Q: The target is a nuclear transport factor 2 family protein: MPDNTVAENVRAAVQFYLDALYFGDVEGFRAVFHPRAQLYSATDGKLVNLNVNAYLDLVANRPSPQEKGDERQDEILALSVASPTTAHARVRDVYLPKRFIDDLTFVLVDGKWQIVSKVWHFDL

The starting antibody Fv, with its heavy (HC) and light (LC) chains each numbered sequentially, is: VH: QVQLVQSGAEVKKPGSSVKVSCKASGGIFTDYYISWVRQAPGQGLEWMGRIDPKDGKTNYAQKFQGRVTITADKSTSTAYMELSSLRSEDTAVYYCARSNPKEELNGNTLDYWGQGTLVTVSS VL: DIQMTQSPSSVSASVGDRVTITCRASQGIDDYLAWYQQTPGKAPKLLIYAASFLRSGVPSRFSGSGSGTDFTLTISSLQPEDFATYYCQQVLIKPFTFGPGTKVDIK

Predicted structure:
């Protein structure tokens, strides 16, 4: 019962993140990311590192997948609540022609599940 | 046809300010960002900052924070860059350039440029 | 700030030569890289965006490649109008820094 409610809350936060991706919802991202979150990728073996503000700027400076007319192709691949204050999700999403796998680490801070780390890889 | 037309060359004394204009035509002014880039004589390009004319939000390179002010007038489709406390090393050609945040794959890329405005700072 | 470097700083070449210019970022920028051409006395002109996409109207002798930190601009057969300075720019993280430029001169 209590564990099911926690998992539902984390799943809701992940779904909110996926919605923000598809609609390019900058304020949605600001709400679901912790302000101190870090985002990483090494798709080609070279480390990319963004803080939240840099990521929100990227979102604001491109058409959203919805605006581009992309068919929505996101999916929650895995979700784990590892402790009362930690969770992880692996998701699939797209910004065509790029197809992403995102690993998201959540913490519970002040009653709110927030992303503190995003690590991604994309394929063409 | 997209065109960015800048105000004419200026000669300024150290410690003064300069305000360069950039009038845009072709397309809807509020659909794209206006950026300012400068080039000292014989030197490379230096990104200074940009404005979203839709809401007036600006971003500046840290080097210019506190000295540069970028504004836009929607009614005249004109952006302005003002640089204060001028020094001799501010002598440069100042370019405006635009980007379209809704352009797929190139939203931050500067696709059209003004002709440049030479600002000379000398005593 | 992301530092951009270019190599070589200048090159002397003849019409018909293949010219290769490299650009390196101080950290990964995926494909967020643009190339510009500047002829003397004129404003820069966008050639390539997203590392490899040719802007409409740019001749097919220009091509771009690379991702991550290492990028290349290639002119397959140099023409008289191609004698200019070429700049890369990263467009991932503000400030959107430029490389120092590569001057292509007539031999």
């Amino acid at each position: 019962m209590p564990d099911n409610t926690v998992a539902e809350n984390v799943r809701a936060a992940v779904q909110f993140y996926l919605d923000a991706l598809y609609f390019g919802d900058v304020e949605g991202f600001r709400a679901v990311f912790h302000p101190r979150a870090q985002l990483y990728s090494a798709t080609d073996g070279k480390l990319v590192n963004l803080n939240v503000n840099a990521y929100l700027d990227l979102v604001a400076n491109r058409p959203s997948p919805q605006e581009k007319g992309d068919e929505r192709q996101d999916e929650i691949l895995a979700l784990s609540v590892a402790s009362p204050t930690t969770a992880h999700a692996r998701v699939r999403d797209v910004y065509l022609p790029k197809r992403f796998i995102d690993d998201l680490t959540f913490v519970l801070v002040d009653g709110k599940w927030q992303i503190v780390s995003k690590v991604w890889h994309f394929d063409l | 046809q997209v065109q960015l037309v800048q105000s004419g060359a200026e000669v300024k004394k150290p410690g003064s300010s300069v305000k360069v204009s950039c009038k845009a035509s072709g397309g809807i002014f509020t659909d794209y960002y206006i950026s300012w880039v400068r080039q000292a004589p014989g030197q490379g390009l230096e990104w200074m900052g940009r404005i979203d004319p839709k809401d007036g939000k600006t971003n500046y390179a840290q080097k210019f924070q506190g000295r540069v002010t970028i504004t836009a007038d929607k009614s005249t489709s004109t952006a302005y860059m003002e640089l204060s406390s001028l020094r001799s090393e501010d002598t440069a050609v100042y370019y405006c350039a635009r980007s379209n945040p809704k352009e797929e794959l190139n939203g931050n890329t500067l696709d059209y440029w003004g002709q440049g405005t030479l600002v000379t700072v000398s005593s | 700030d992301i530092q951009m470097t270019q190599s070589p700083s200048s090159v002397s070449a003849s019409v018909g030569d293949r010219v290769t210019i490299t650009c390196r970022a101080s950290q990964g920028i995926d494909d967020y890289l643009a190339w510009y051409q500047q002829t003397p006395g004129k404003a820069p002109k966008l050639l390539i965006y997203a590392a490899s996409f040719l802007r409409s109207g740019v001749p097919s002798r220009f091509s771009g490649s690379g991702s991550g930190t290492d990028f290349t601009l290639t002119i397959s057969s140099l023409q008289p109008e191609d004698f200019a300075t070429y700049y890369c720019q990263q467009v991932l993280i503000k400030p959107f820094t430029f490389g120092p430029g590569t001057k292509v001169d007539i031999k």

A: Every effect described rests on a prediction model's interface score, so structures and outcomes alike are computed, not measured.

Q: What does LC Asp30Leu do?

A: It is superior by the score and becomes the parent sequence. In CDR-L1, Asp30 sits near the target's Asp44, whereas leucine rests against target Val48. Trading charge repulsion for a hydrophobic contact probably outweighs the loss of a salt bridge between LC Asp31 and target Lys98.

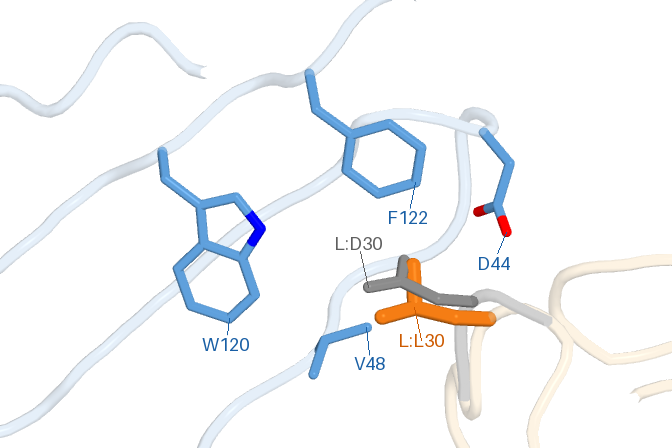
LC Asp30Leu, with the old side chain gray, the new one orange, and target Asp44, Val48, Trp120 and Phe122 blue. In every panel, a dashed line is a polar contact in that particular model; a bond that most other predictions lack is treated as absent in the text.

Q: How about HC Ile28Thr/Pro101Gly with LC Leu30Ile?

A: The score is about level, so the parent sequence stays. HC position 28 makes no lasting contact either way. LC Ile30 reaches target Phe122 as well as Val48, while HC Gly101 gives up proline's packing against target Asn61 and its backbone hydrogen bond to Arg62. Gains and losses may cancel.

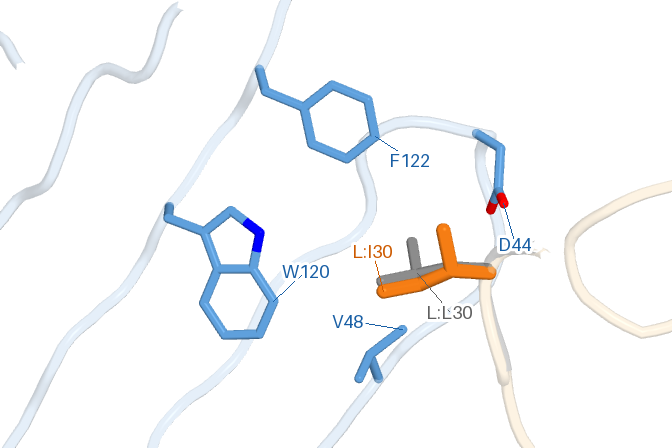
LC Leu30Ile beside target Val48 and Phe122.

Q: And LC Gly28Glu?

A: The calculation strongly disfavors it. This CDR-L1 glycine forms a backbone hydrogen bond with target Leu47. The mutant cannot be placed reliably, so the cause is uncertain, but such a close approach may leave no room for glutamate.

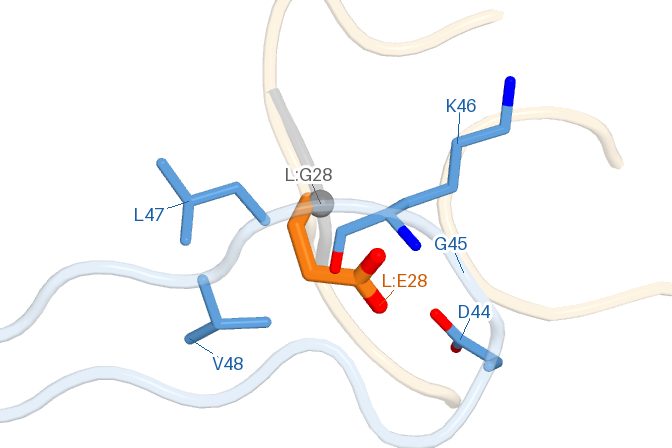
LC Gly28Glu overlaid on the parent's pose, with target Asp44 through Val48.

Q: What happens with LC Leu30Lys?

A: It is far inferior by the score, and no dependable binding arrangement emerges. Leucine lies against target Val48, and a charged side chain probably suits that nonpolar spot poorly, even with the target's acidic Asp44 nearby.

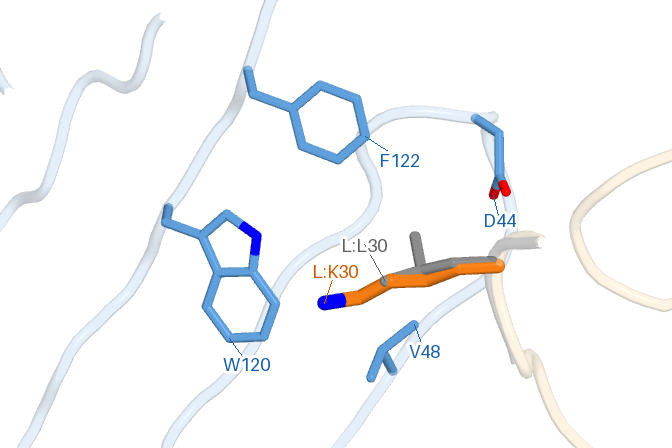
LC Leu30Lys overlaid on the parent's pose, near target Asp44 and Val48.

Q: How does HC Tyr33Lys fare?

A: It is favored by the calculation and becomes the parent sequence. In CDR-H1, lysine hydrogen-bonds to and lies against target Asn61, just as tyrosine does, while HC Asn108 loses its hydrogen bond to that residue. These contacts do not explain the gain.

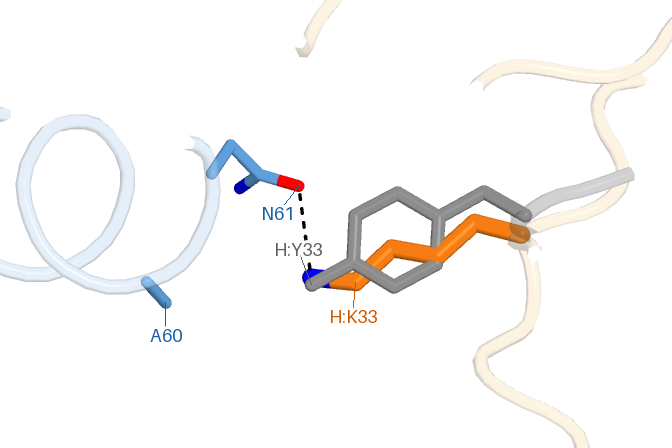
HC Tyr33Lys with target Ala60 and Asn61.

Q: What about HC Glu103Ser with LC Leu92Ile/Lys94Leu?

A: This mutant is superior by the score, and all three mutations carry forward. In CDR-L3, Ile92 keeps leucine's contacts with target Leu50 and Leu58, while Leu94 gives up a salt bridge to target Asp57 and only grazes it. HC position 103 skims the target before and after. No single mutation can take the credit, and the contacts offer no clear cause.

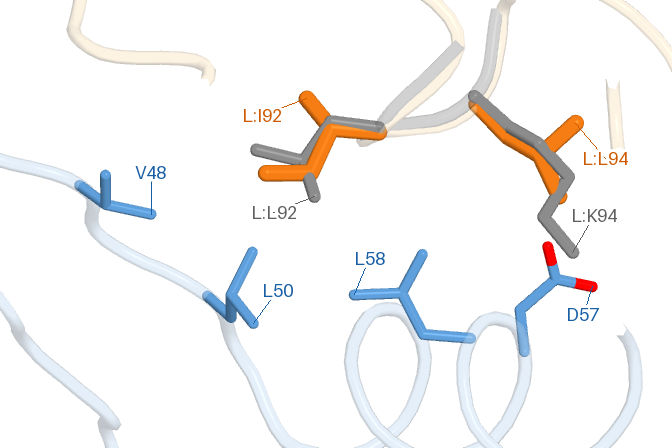
LC Leu92Ile/Lys94Leu with target Leu50, Asp57 and Leu58.

Q: And LC Ile92Tyr?

A: It is heavily disfavored by the calculation. Isoleucine nestles against target Leu50 and Leu58, whereas the tyrosine mutant has no trustworthy placement. Its large ring may not fit where leucine and isoleucine both do.

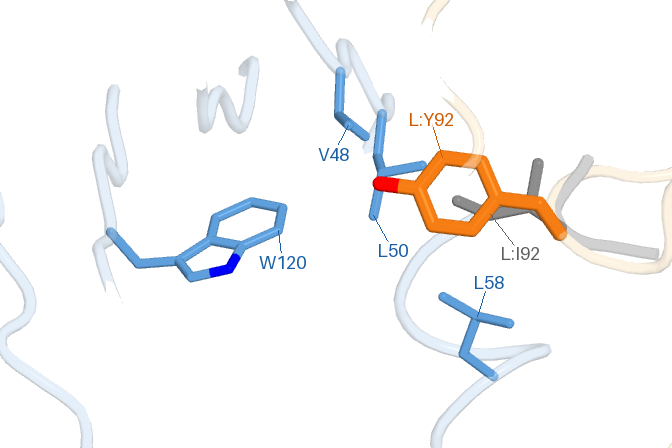
LC Ile92Tyr overlaid on the parent's pose, near target Leu50 and Leu58.

Q: What comes of LC Leu94Trp?

A: The score hardly moves, and leucine stays. Tryptophan turns a glancing contact with target Asp57 into packing against Asn53 and Asp57, and LC Ile93 reaches target Ala54. The extra contact brings no predicted advantage.

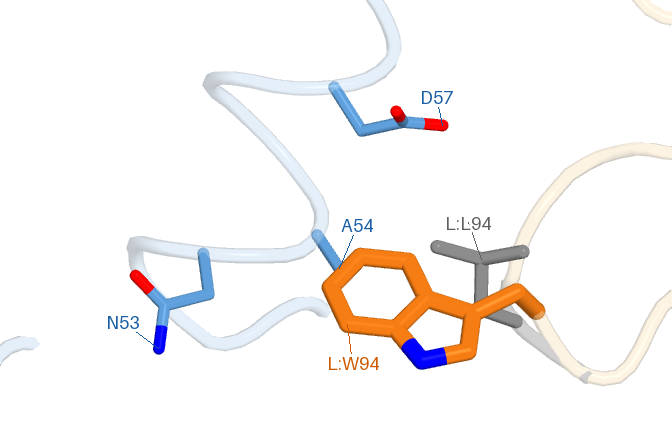
LC Leu94Trp with target Asn53, Ala54 and Asp57.

Q: What does HC Gly107Phe do?

A: It is inferior by the score. This CDR-H3 glycine only brushes target Asn61, while phenylalanine presses against Leu58, Asn61 and Arg62. However, HC Pro101 loses its backbone bond to target Arg62, and HC Glu104 and Asn108 lose their packing against target Pro63 and Asn61, respectively. The ring seems to displace the rest of its loop.

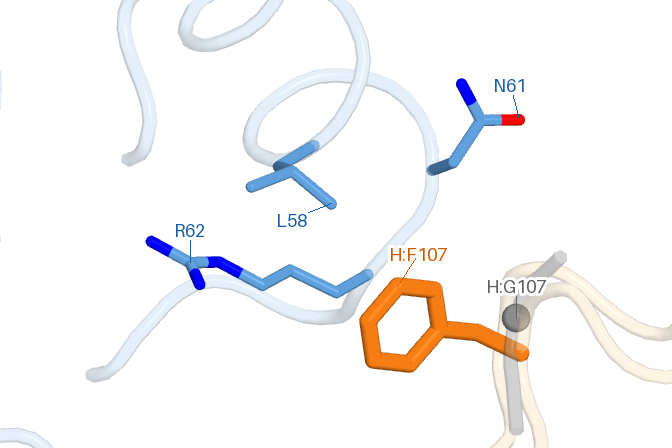
HC Gly107Phe with target Leu58, Asn61 and Arg62.

Q: How about HC Lys102Ile/Gly107Trp with LC Phe96Leu?

A: The calculation disfavors it by a wide margin. HC Trp107 meets target Asn61 and Arg62, and HC Asn108 again loses its packing. HC position 102 and LC position 96 shed faint contacts with target Glu67 and Asp57, respectively. Bulk at HC position 107 is a plausible cause, though the other mutations may contribute.

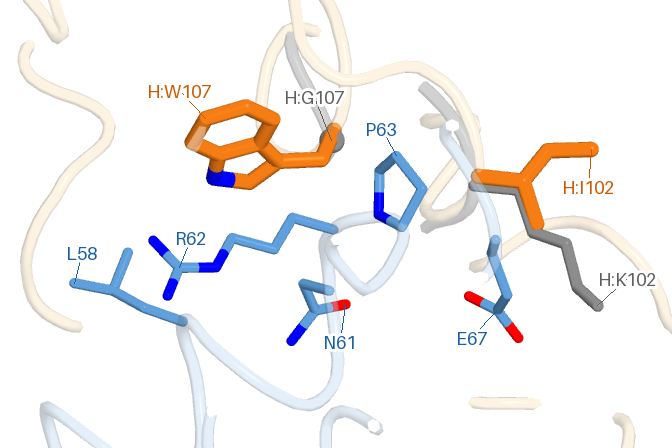
HC Lys102Ile/Gly107Trp with target Asn61, Arg62, Pro63 and Glu67.

Q: And LC Leu30Phe?

A: It roughly ties with the parent sequence, which stays. Phenylalanine keeps the contact with target Val48 and adds Ser41, Trp120 and Phe122, but LC framework residue Ser67 loses its hold on target Asp44, perhaps offsetting the gain.

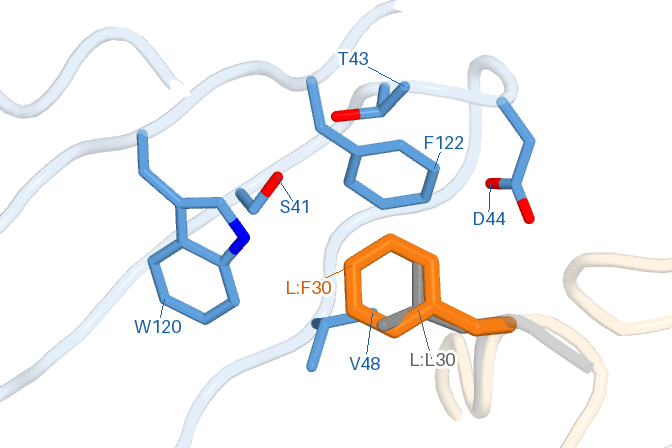
LC Leu30Phe with target Ser41, Asp44, Val48, Trp120 and Phe122.

Q: What happens with HC Asp31Asn?

A: The calculation is indifferent, and the mutation is not kept. Neither residue at this CDR-H1 position makes a persistent contact with the target.

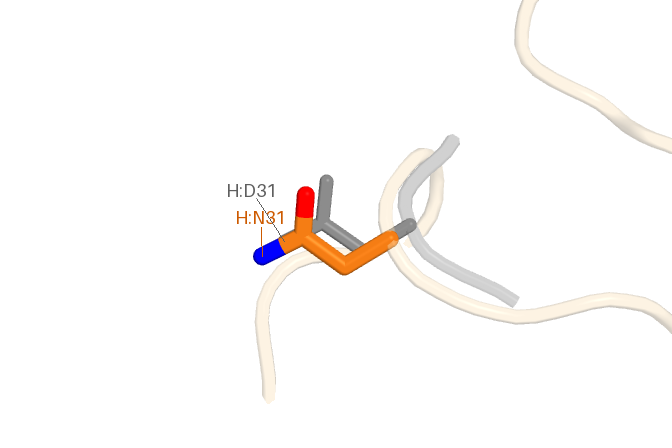
HC Asp31Asn, with no target residue close enough to draw.

Q: How does HC Pro101Glu/Gly107Leu with LC Leu94His fare?

A: By the score, it is inferior. HC Leu107 gains packing against target Leu58 and Asn61, and HC Lys33 gains a salt bridge to target Asp57. But HC Glu101 loses proline's contacts, LC His94 makes no stable contact, and HC Asn108 loses its packing. A disturbed CDR-H3 may be responsible, though the mutations cannot be separated.

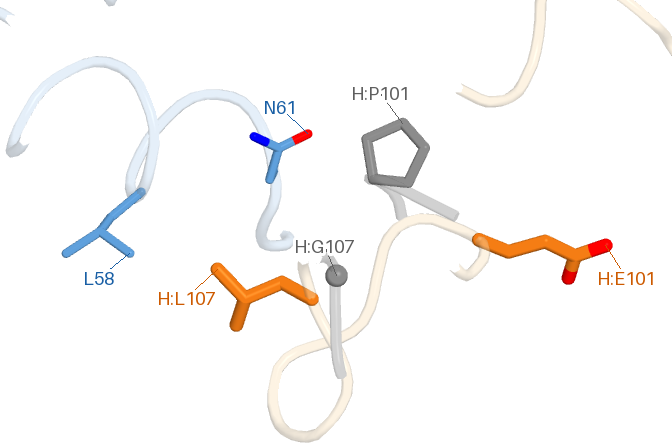
HC Pro101Glu/Gly107Leu near target Leu58 and Asn61, with the parent overlaid on the mutant's pose.

Q: What about HC Pro101Glu/Ser103Asp/Glu104Asp?

A: This mutant is strongly disfavored by the calculation. HC Glu101 again loses target Asn61 and Arg62, while HC Asp103 stays peripheral. HC Asp104 keeps the salt bridge to target Lys68 but leans on Tyr95 instead of Pro63 and Lys68. Since the mutant carrying HC Pro101Gly scores level, added negative charge or the shorter side chain at 104 may matter more than losing proline.

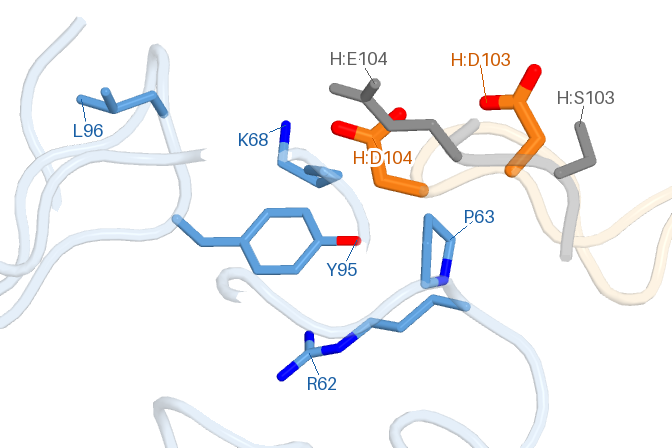
HC Ser103Asp/Glu104Asp with target Arg62, Pro63, Lys68 and Tyr95.

Q: And LC Leu94Pro?

A: It is comparable by the score, so the parent sequence stands. Proline sits more firmly against target Asp57 than leucine does. New hydrogen bonds also join HC Asn108 to target Asp57 and LC Gln27 to the backbone of target Asn49, without a net benefit.

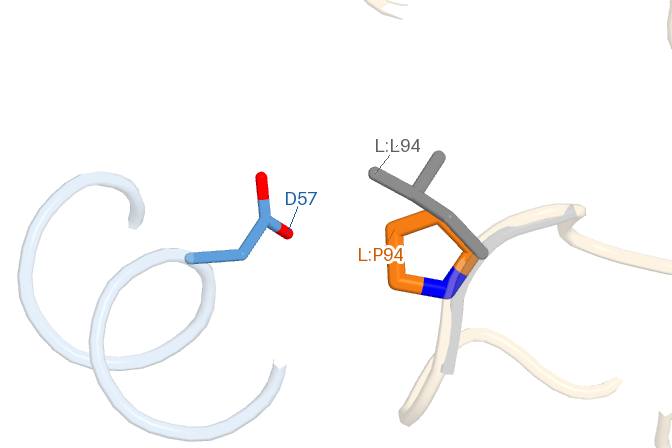
LC Leu94Pro beside target Asp57.

Q: Which design is best overall?

A: The one carrying HC Tyr33Lys/Glu103Ser and LC Asp30Leu/Leu92Ile/Lys94Leu. It is far superior to the start by the score, and its interface is predicted with confidence. Its sequence is: VH: QVQLVQSGAEVKKPGSSVKVSCKASGGIFTDYKISWVRQAPGQGLEWMGRIDPKDGKTNYAQKFQGRVTITADKSTSTAYMELSSLRSEDTAVYYCARSNPKSELNGNTLDYWGQGTLVTVSS VL: DIQMTQSPSSVSASVGDRVTITCRASQGILDYLAWYQQTPGKAPKLLIYAASFLRSGVPSRFSGSGSGTDFTLTISSLQPEDFATYYCQQVIILPFTFGPGTKVDIK

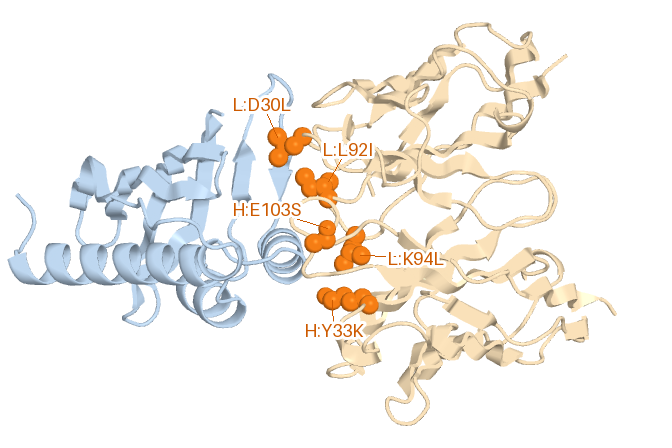
The whole final complex, with the target pale blue, the binder pale orange and the mutated side chains as orange spheres.

Q: What does this target want from a binder?

A: The predictions favor hydrophobic LC side chains over the target's Val48, Leu50 and Leu58: leucine or a similarly nonpolar residue at 30, tyrosine at 32, and aliphatic residues at 92 and 93. Alongside them, LC Gly28 pairs with the backbone of target Leu47, and LC Ser67 and Gly68 hydrogen-bond to target Asp44.

The favored HC contacts are more polar. HC Lys33, Pro101 and Asn108 gather around target Asn61, while HC Arg50 and Glu104 form salt bridges with target Asp57 and Lys68, respectively.

LC position 94 accepts leucine, tryptophan or proline about equally. The predictions argue against charge at LC 30, glutamate at LC 28, tyrosine at LC 92, bulk in place of HC Gly107 and, less certainly, extra acidic residues in CDR-H3.